Variants of a nanobody against a RelE/ParE family toxin

The target was a bacterial RelE/ParE family toxin of a type II toxin-antitoxin system, with the sequence: MRVFKTKWFVRYARRERIKDQSLCEAIERAERGMIDADLGGGVIKQRVGRAGRGRSAGYRVLAAYRCGDRAVFLYGFAKNERDNIEDDELATLSEIATGWLTANDQGLMRALDGGFLQEVGYDEEKQDS

The starting nanobody, numbered sequentially and not by an antibody scheme, was: EVQLVESGGGLVQPGRSLTLSCAASGFTNRFYEYGWYRQAPGKQRELVAAISSLGIKYADSVKGRFTISRDNAKNSIYLQMNSLRPEDTALYYCARENLLVFPGDAIVWGQGTQVTVSS

Computed backbone of the complex, before any changes:
Amino acid sequence: MRVFKTKWFVRYARRERIKDQSLCEAIERAERGMIDADLGGGVIKQRVGRAGRGRSAGYRVLAAYRCGDRAVFLYGFAKNERDNIEDDELATLSEIATGWLTANDQGLMRALDGGFLQEVGYDEEKQDS
Amino acid sequence: EVQLVESGGGLVQPGRSLTLSCAASGFTNRFYEYGWYRQAPGKQRELVAAISSLGIKYADSVKGRFTISRDNAKNSIYLQMNSLRPEDTALYYCARENLLVFPGDAIVWGQGTQVTVSS
């Protein structure tokens, strides 16, 4: 299982202080079948919180998700800023999600090298390459 | 499908102001970053200013003099350029970047508009 953030989401998570651990936990819940909303088209919505605040802080994060394979965080918002995303936004996210979920390893490597993706970290473990 | 059309370039004297416009077809959502880039003869294209749902950024050389803005109703992005200098002379491009996708599909460029700052 590999977890990534897009360029947009890296900037958003940094600004909002959403930690990689919270993103990992959201995907771990999804792997156990605990998906807060399945939006279709390979996109799921999960609740996350800021560091030290828990999920009650009210962030929603959207990820391209394939069980047992990968997740790519695409977008996020605070609940107090908006209630949901628009249908045309979801259609756009679903098209993009298909691209990330069907990418081969070479495509993912180029995206990581170019800074278009960042892999969600395991700060306690060494990277193999 | 997406087209970006710049306008507003011209010849101006140092210290004067100019406003560039970029009309975007299909301008619809918060996942895009719109930017102004410039290229002087013999130099690489450089970012001037960018705007997205996440905020605004400026090149150090234009901070305090240039302002980027966005009008969703007109589907347009603007660059207000004040206190122009001869070194601002360049071909200015509008660009749209999709911050969510692979390289190669990510950026759309306009044709460019010339700004010349000269006595």
């Amino acid at each position: 299982m590999r977890v990534f953030k897009t360029k947009w989401f890296v900037r958003y998570a940094r600004r909002e202080r959403i930690k990689d651990q919270s993103l990992c936990e959201a995907i771990e819940r999804a792997e156990r079948g605990m998906i807060d909303a399945d939006l279709g088209g390979g996109v799921i919505k999960q609740r996350v919180g800021r560091a030290g605040r828990g999920r009650s802080a009210g962030y929603r994060v959207l990820a391209a998700y394939r069980c047992g394979d990968r997740a790519v965080f695409l977008y996020g918002f605070a609940k107090n800023e908006r209630d949901n995303i628009e249908d045309d936004e979801l259609a756009t996210l679903s098209e993009i999600a298909t691209g990330w979920l069907t990418a081969n390893d070479q495509g993912l490597m180029r995206a990581l090298d170019g800074g278009f993706l960042q892999e969600v970290g395991y700060d306690e473990e060494k990277q193999d390459s | 499908e997406v087209q970006l059309v710049e306008s507003g370039g011209g010849l101006v004297q140092p210290g004067r102001s100019l406003t560039l416009s970029c009309a975007a077809s299909g301008f619809t959502n918060r996942f895009y970053e719109y930017g102004w880039y410039r290229q002087a003869p013999g130099k690489q294209r450089e970012l001037v200013a960018a705007i997205s749902s996440l905020g605004i950024k400026y090149a150090d050389s234009v901070k305090g003099r240039f302002t980027i803005s966005r009008d969703n109703a007109k589907n347009s992005i603007y660059l207000q350029m004040n206190s122009l200098r001869p070194e601002d002379t360049a071909l200015y491009y509008c660009a749209r970047e999709n911050l969510l996708v692979f390289p190669g599909d990510a950026i759309v460029w306009g044709q460019g508009t010339q700004v010349t700052v000269s006595s």

All structures and effects on binding described here were computed by structure prediction, and none was measured.

The first candidate carried L99->K + F102->P in the binder's CDR3, and its predicted affinity was far lower than that of the start. Binder L99 had lain against target K7 and W8, with a backbone hydrogen bond to W8, while F102 had contacted target W100, G107 and A111. The candidate could not be placed reliably. A lysine beside target K7 may be repelled, and proline may distort the loop, but the two effects were not separated.

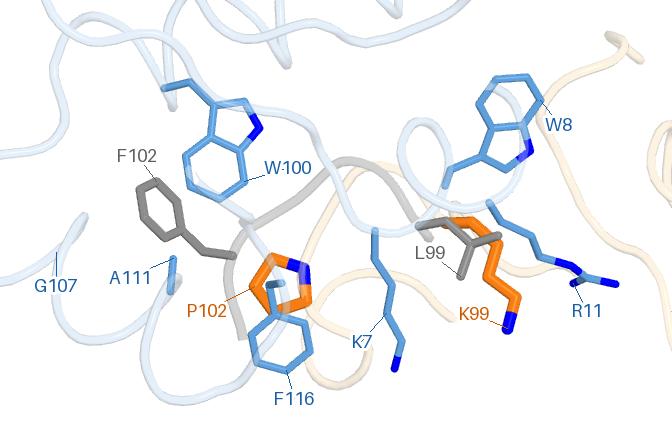
L99->K + F102->P near target K7, W8, W100 and A111, with old side chains in gray, new ones in orange and target residues in blue. In every panel, a dashed line is a polar contact in that particular model; some don't hold up in repeat predictions, and the text doesn't count them.

With V101->A + F102->L, the modelled interface improved, and this candidate became the running best. Binder V101 had rested on target I96, whereas alanine only grazed target W100 and F116. L102 kept the contact with target W100 and exchanged G107 and A111 for G99. Binder L100 lost target T6, but P103 gained target A111 and A106 gained target F116. The smaller side chains may have let neighboring parts of CDR3 settle closer.

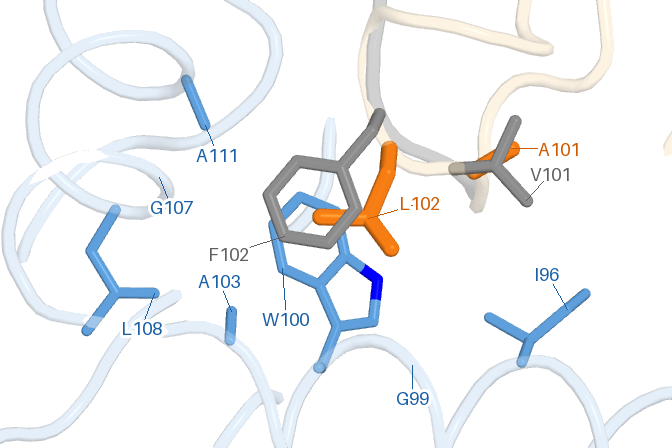
V101->A + F102->L with target I96, G99, W100, G107 and A111.

N29->S + I107->F gave higher predicted affinity, and both changes were carried forward. In CDR1, serine gave up the marginal contact of N29 with target T92. In CDR3, I107 had had no stable partner, and phenylalanine just reached target F116. An aromatic pairing there may have helped, although such faint contacts do not fully explain the gain.

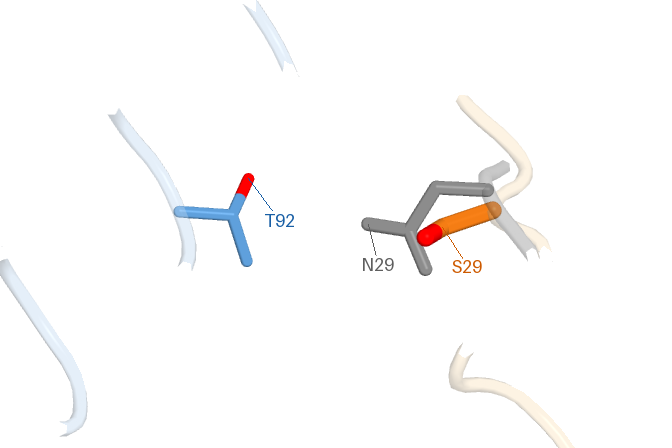
N29->S beside target T92.

The modelled interface deteriorated sharply with F27->W + E97->D. Binder position 27 merely traded a glancing contact with target D88 for one with T92, and D97 retained the salt bridge to target K7. Elsewhere, binder A106 lost target F116 and L100 regained target T6. The shorter acid may have pulled on CDR3 to reach the lysine, but these small shifts hardly account for so large a loss.

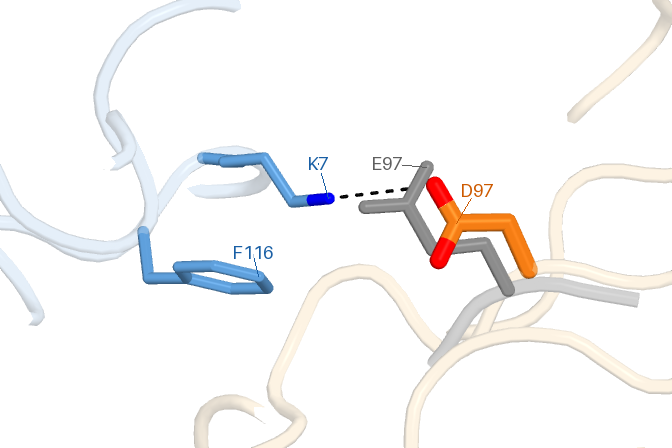
E97->D with target K7 and F116.

For E33->Y + P103->M, predicted affinity was far lower, and no dependable binding geometry emerged. Binder E33 had formed a salt bridge with target R11, which a neutral tyrosine cannot replace. P103 had sat against target A111 and F116, and a flexible methionine would not restrain the backbone as proline does. Either change could have been responsible.

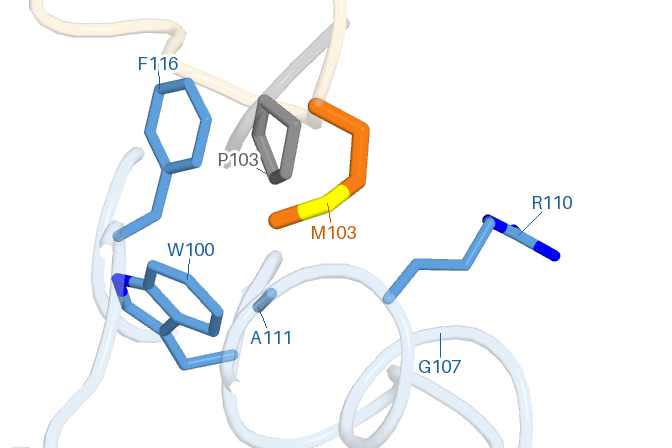
P103->M, laid onto the earlier design's pose, near target W100, A111 and F116.

L100->F + F107->Y made the modelled interface much worse. Like leucine, binder F100 contacted target W8, L74 and I96 and made a backbone hydrogen bond to target W100. Y107 lost the light contact with target F116, and binder R30 no longer lay against target Y75. The ring at position 100 may have been too bulky for its hydrophobic pocket, though its effect was not isolated.

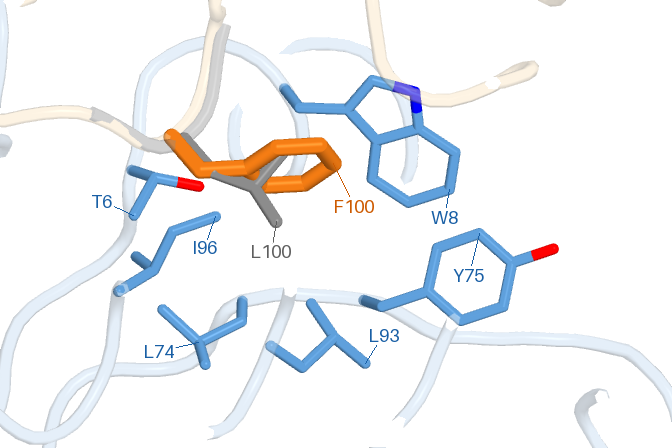
L100->F among target W8, L74, Y75 and I96.

Predicted affinity was lower with L54->V + L102->V. Both valines kept the partners of the leucines: target W8, R11 and Y12 for position 54 in CDR2, and target G99 and W100 for position 102. Binder S53 gained a backbone hydrogen bond to target R15 and P103 reached target W100, while F31 lost target E89. The contacts offered no clear cause, although the shorter side chains may have fitted less snugly.

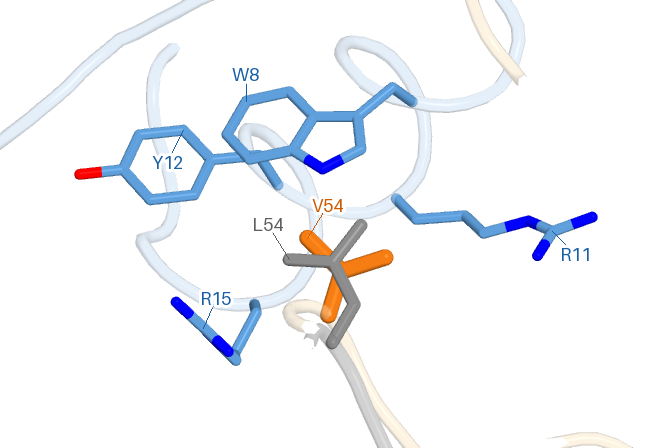
L54->V with target W8, R11, Y12 and R15.

The next candidate, S53->K + L99->Y, had much lower predicted affinity, and its position on the target was uncertain. Binder S53 had only brushed target W8 and R15, so lysine would bring bulk and positive charge close to an arginine. Tyrosine may have disturbed the backbone hydrogen bonds that L99 made with target K7 and W8. Both replacements of L99 thus accompanied large losses, though each came with a second change.

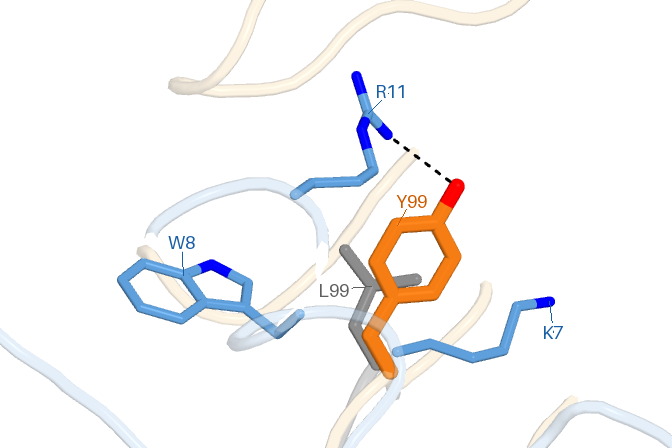
L99->Y with target K7, W8 and R11.

F31->Y + L100->D led to a large deterioration of the modelled interface. Binder Y31 kept target Y75 and L93 and gained W8, but lost E89 and T92. D100 retained only target I96, losing W8, L74 and the hydrogen bond to target W100. Burying a carboxylate among nonpolar side chains is costly, which makes it a plausible cause. Binder K57 was no longer close to the like charge of target R11, but any relief was insufficient.

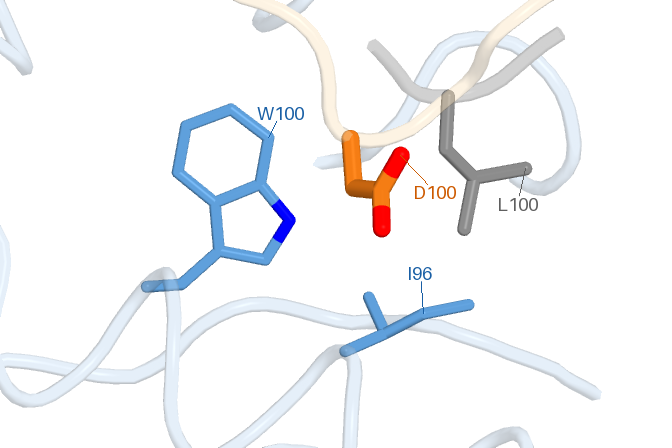
L100->D, with the old binder laid onto the new pose, near target I96 and W100.

A101->V + L102->F restored two starting residues and lowered predicted affinity. Binder V101 again met target I96, and F102 added target A103 to the leucine's partners, G99 and W100. Binder L100 regained target T6, while F31 lost target E89. As in the second candidate, the smaller pair was preferred, so extra local contacts did not mean a better overall fit.

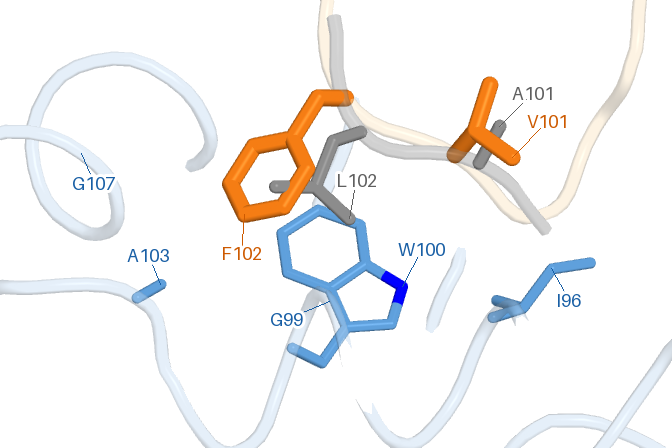
A101->V + L102->F with target I96, G99, W100 and A103.

With E33->W + L102->W, predicted affinity fell steeply, and the complex could not be modelled with confidence. The acid that paired with target R11 was again removed, and a large indole replaced the leucine lying against target G99 and W100. The result was consistent with both a need for the salt bridge and limited room at binder position 102, without distinguishing them.

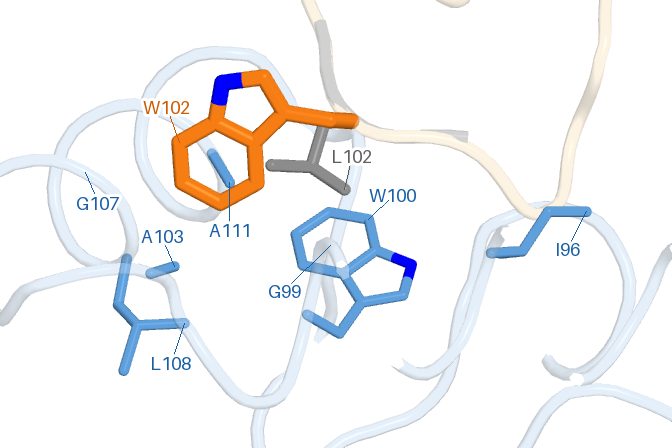
L102->W near target G99, W100, A103 and G107.

L54->D + L100->I improved the modelled interface and became the running best. Binder D54 gave up target W8 and Y12 but stayed against R11 and formed a salt bridge with R15, a suitable match for this basic helix. I100 kept the leucine's contacts and added target T6, remaining hydrophobic with a different branching. In CDR1, R30 gained a backbone hydrogen bond to target W8, and F31 gained target W8 while losing E89 and T92. Either change, or both, may have supplied the benefit.

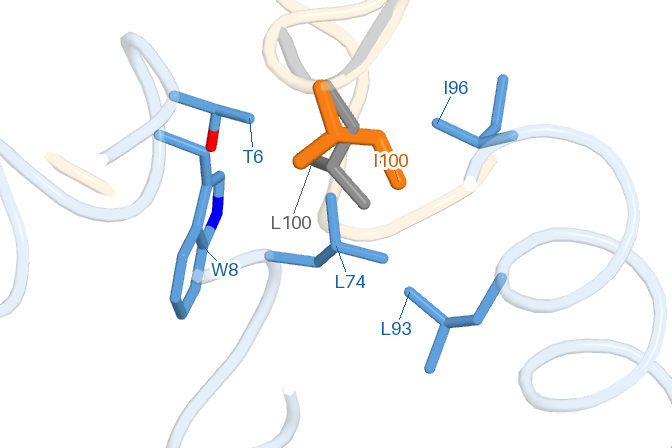
L100->I among target T6, W8, L74, L93 and I96.

Predicted affinity was far lower for R30->E + P103->N, which yielded no reliable pose. Binder R30 had made hydrogen bonds to target W8 and Y75 and a salt bridge with E89, despite lying near target R82. Glutamate might suit R82 but would face repulsion from E89. Asparagine also put a polar group where proline had met target A111 and F116, so the charge reversal was not the only possible cause.

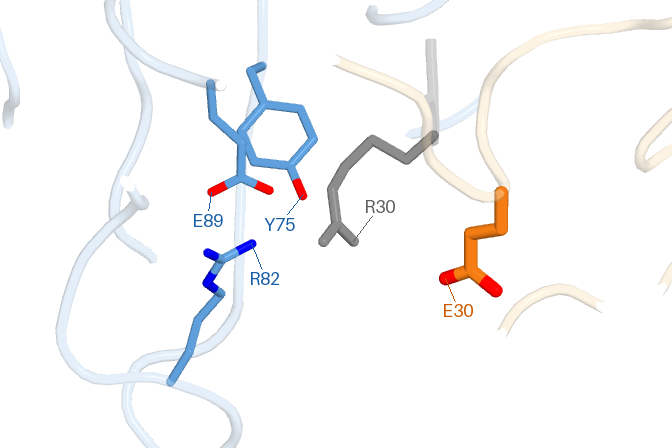
R30->E with target Y75, R82 and E89.

The modelled interface deteriorated with R30->Y + F31->V. Binder Y30 preserved the backbone hydrogen bond to target W8, but lost the interactions with Y75 and the salt bridge to E89. V31 still touched target W8 and Y75 but no longer reached L93. CDR1 therefore appeared to stay in place while losing both charge pairing and hydrophobic coverage.

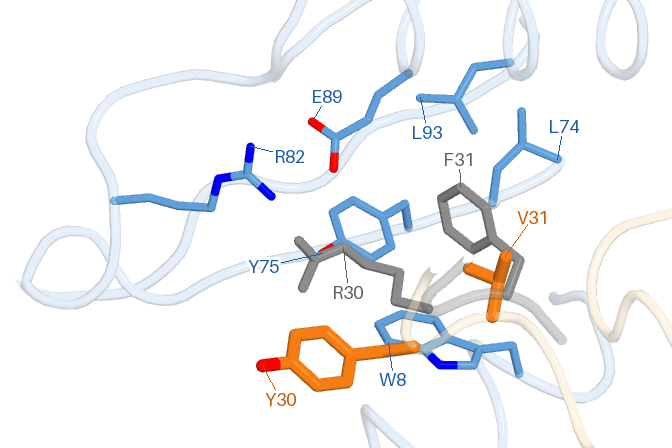
R30->Y + F31->V with target W8, Y75, R82, E89 and L93.

I100->V + A101->V resulted in much lower predicted affinity. Binder V100 kept target T6, W8, I96 and the hydrogen bond to target W100 but, being one carbon smaller, fell short of L74. V101 pressed on target I96, where alanine had only skimmed I96, W100 and F116. An underfilled pocket is a reasonable explanation, although valine at 101 had also belonged to the poorer design in earlier comparisons.

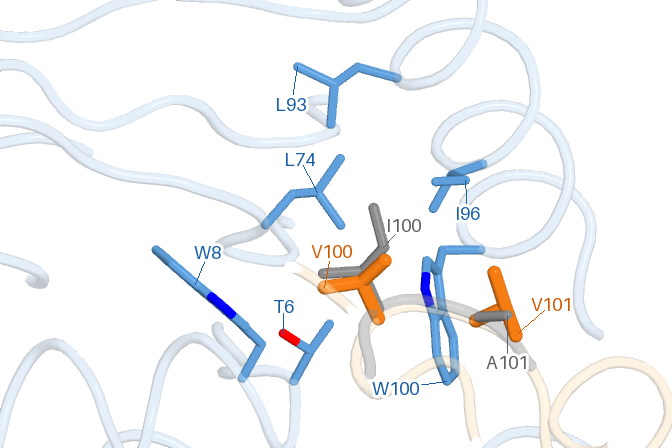
I100->V + A101->V with target T6, W8, L74, I96 and W100.

The best design overall was the twelfth candidate, which differed from the start by N29->S + L54->D + L100->I + V101->A + F102->L + I107->F. Its predicted affinity was far higher than that of the start, and its interface was modelled with confidence. Its sequence was: EVQLVESGGGLVQPGRSLTLSCAASGFTSRFYEYGWYRQAPGKQRELVAAISSDGIKYADSVKGRFTISRDNAKNSIYLQMNSLRPEDTALYYCARENLIALPGDAFVWGQGTQVTVSS

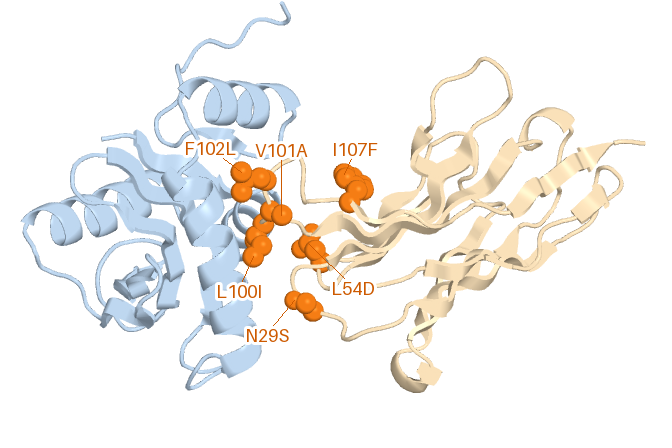
The whole final complex, with the target in pale blue, the binder in pale orange and side chains that differ from the start as orange spheres.

Taken together, the predictions favored a hydrophobic CDR3 with closely matched side-chain sizes. Binder L99 paired its backbone with target K7 and W8, and I100 filled the pocket formed by target T6, W8, L74 and I96. A small alanine at 101 was preferred together with leucine at 102, which lay against target G99 and W100. P103 contacted target A111 and joined A106 and F107 around target F116. In CDR1, the aromatic F31 covered target W8, Y75 and L93.

Around this core, the predictions favored complementary charges: binder E97, E33 and D54 opposite target K7, R11 and R15, respectively, and binder R30 opposite target E89. They disfavored candidates that replaced binder R30, E33, L99 or P103, shortened E97, put a charged, aromatic or smaller residue at 100, or departed from leucine at 102. Because every candidate carried two changes, these preferences for single positions remain inferences.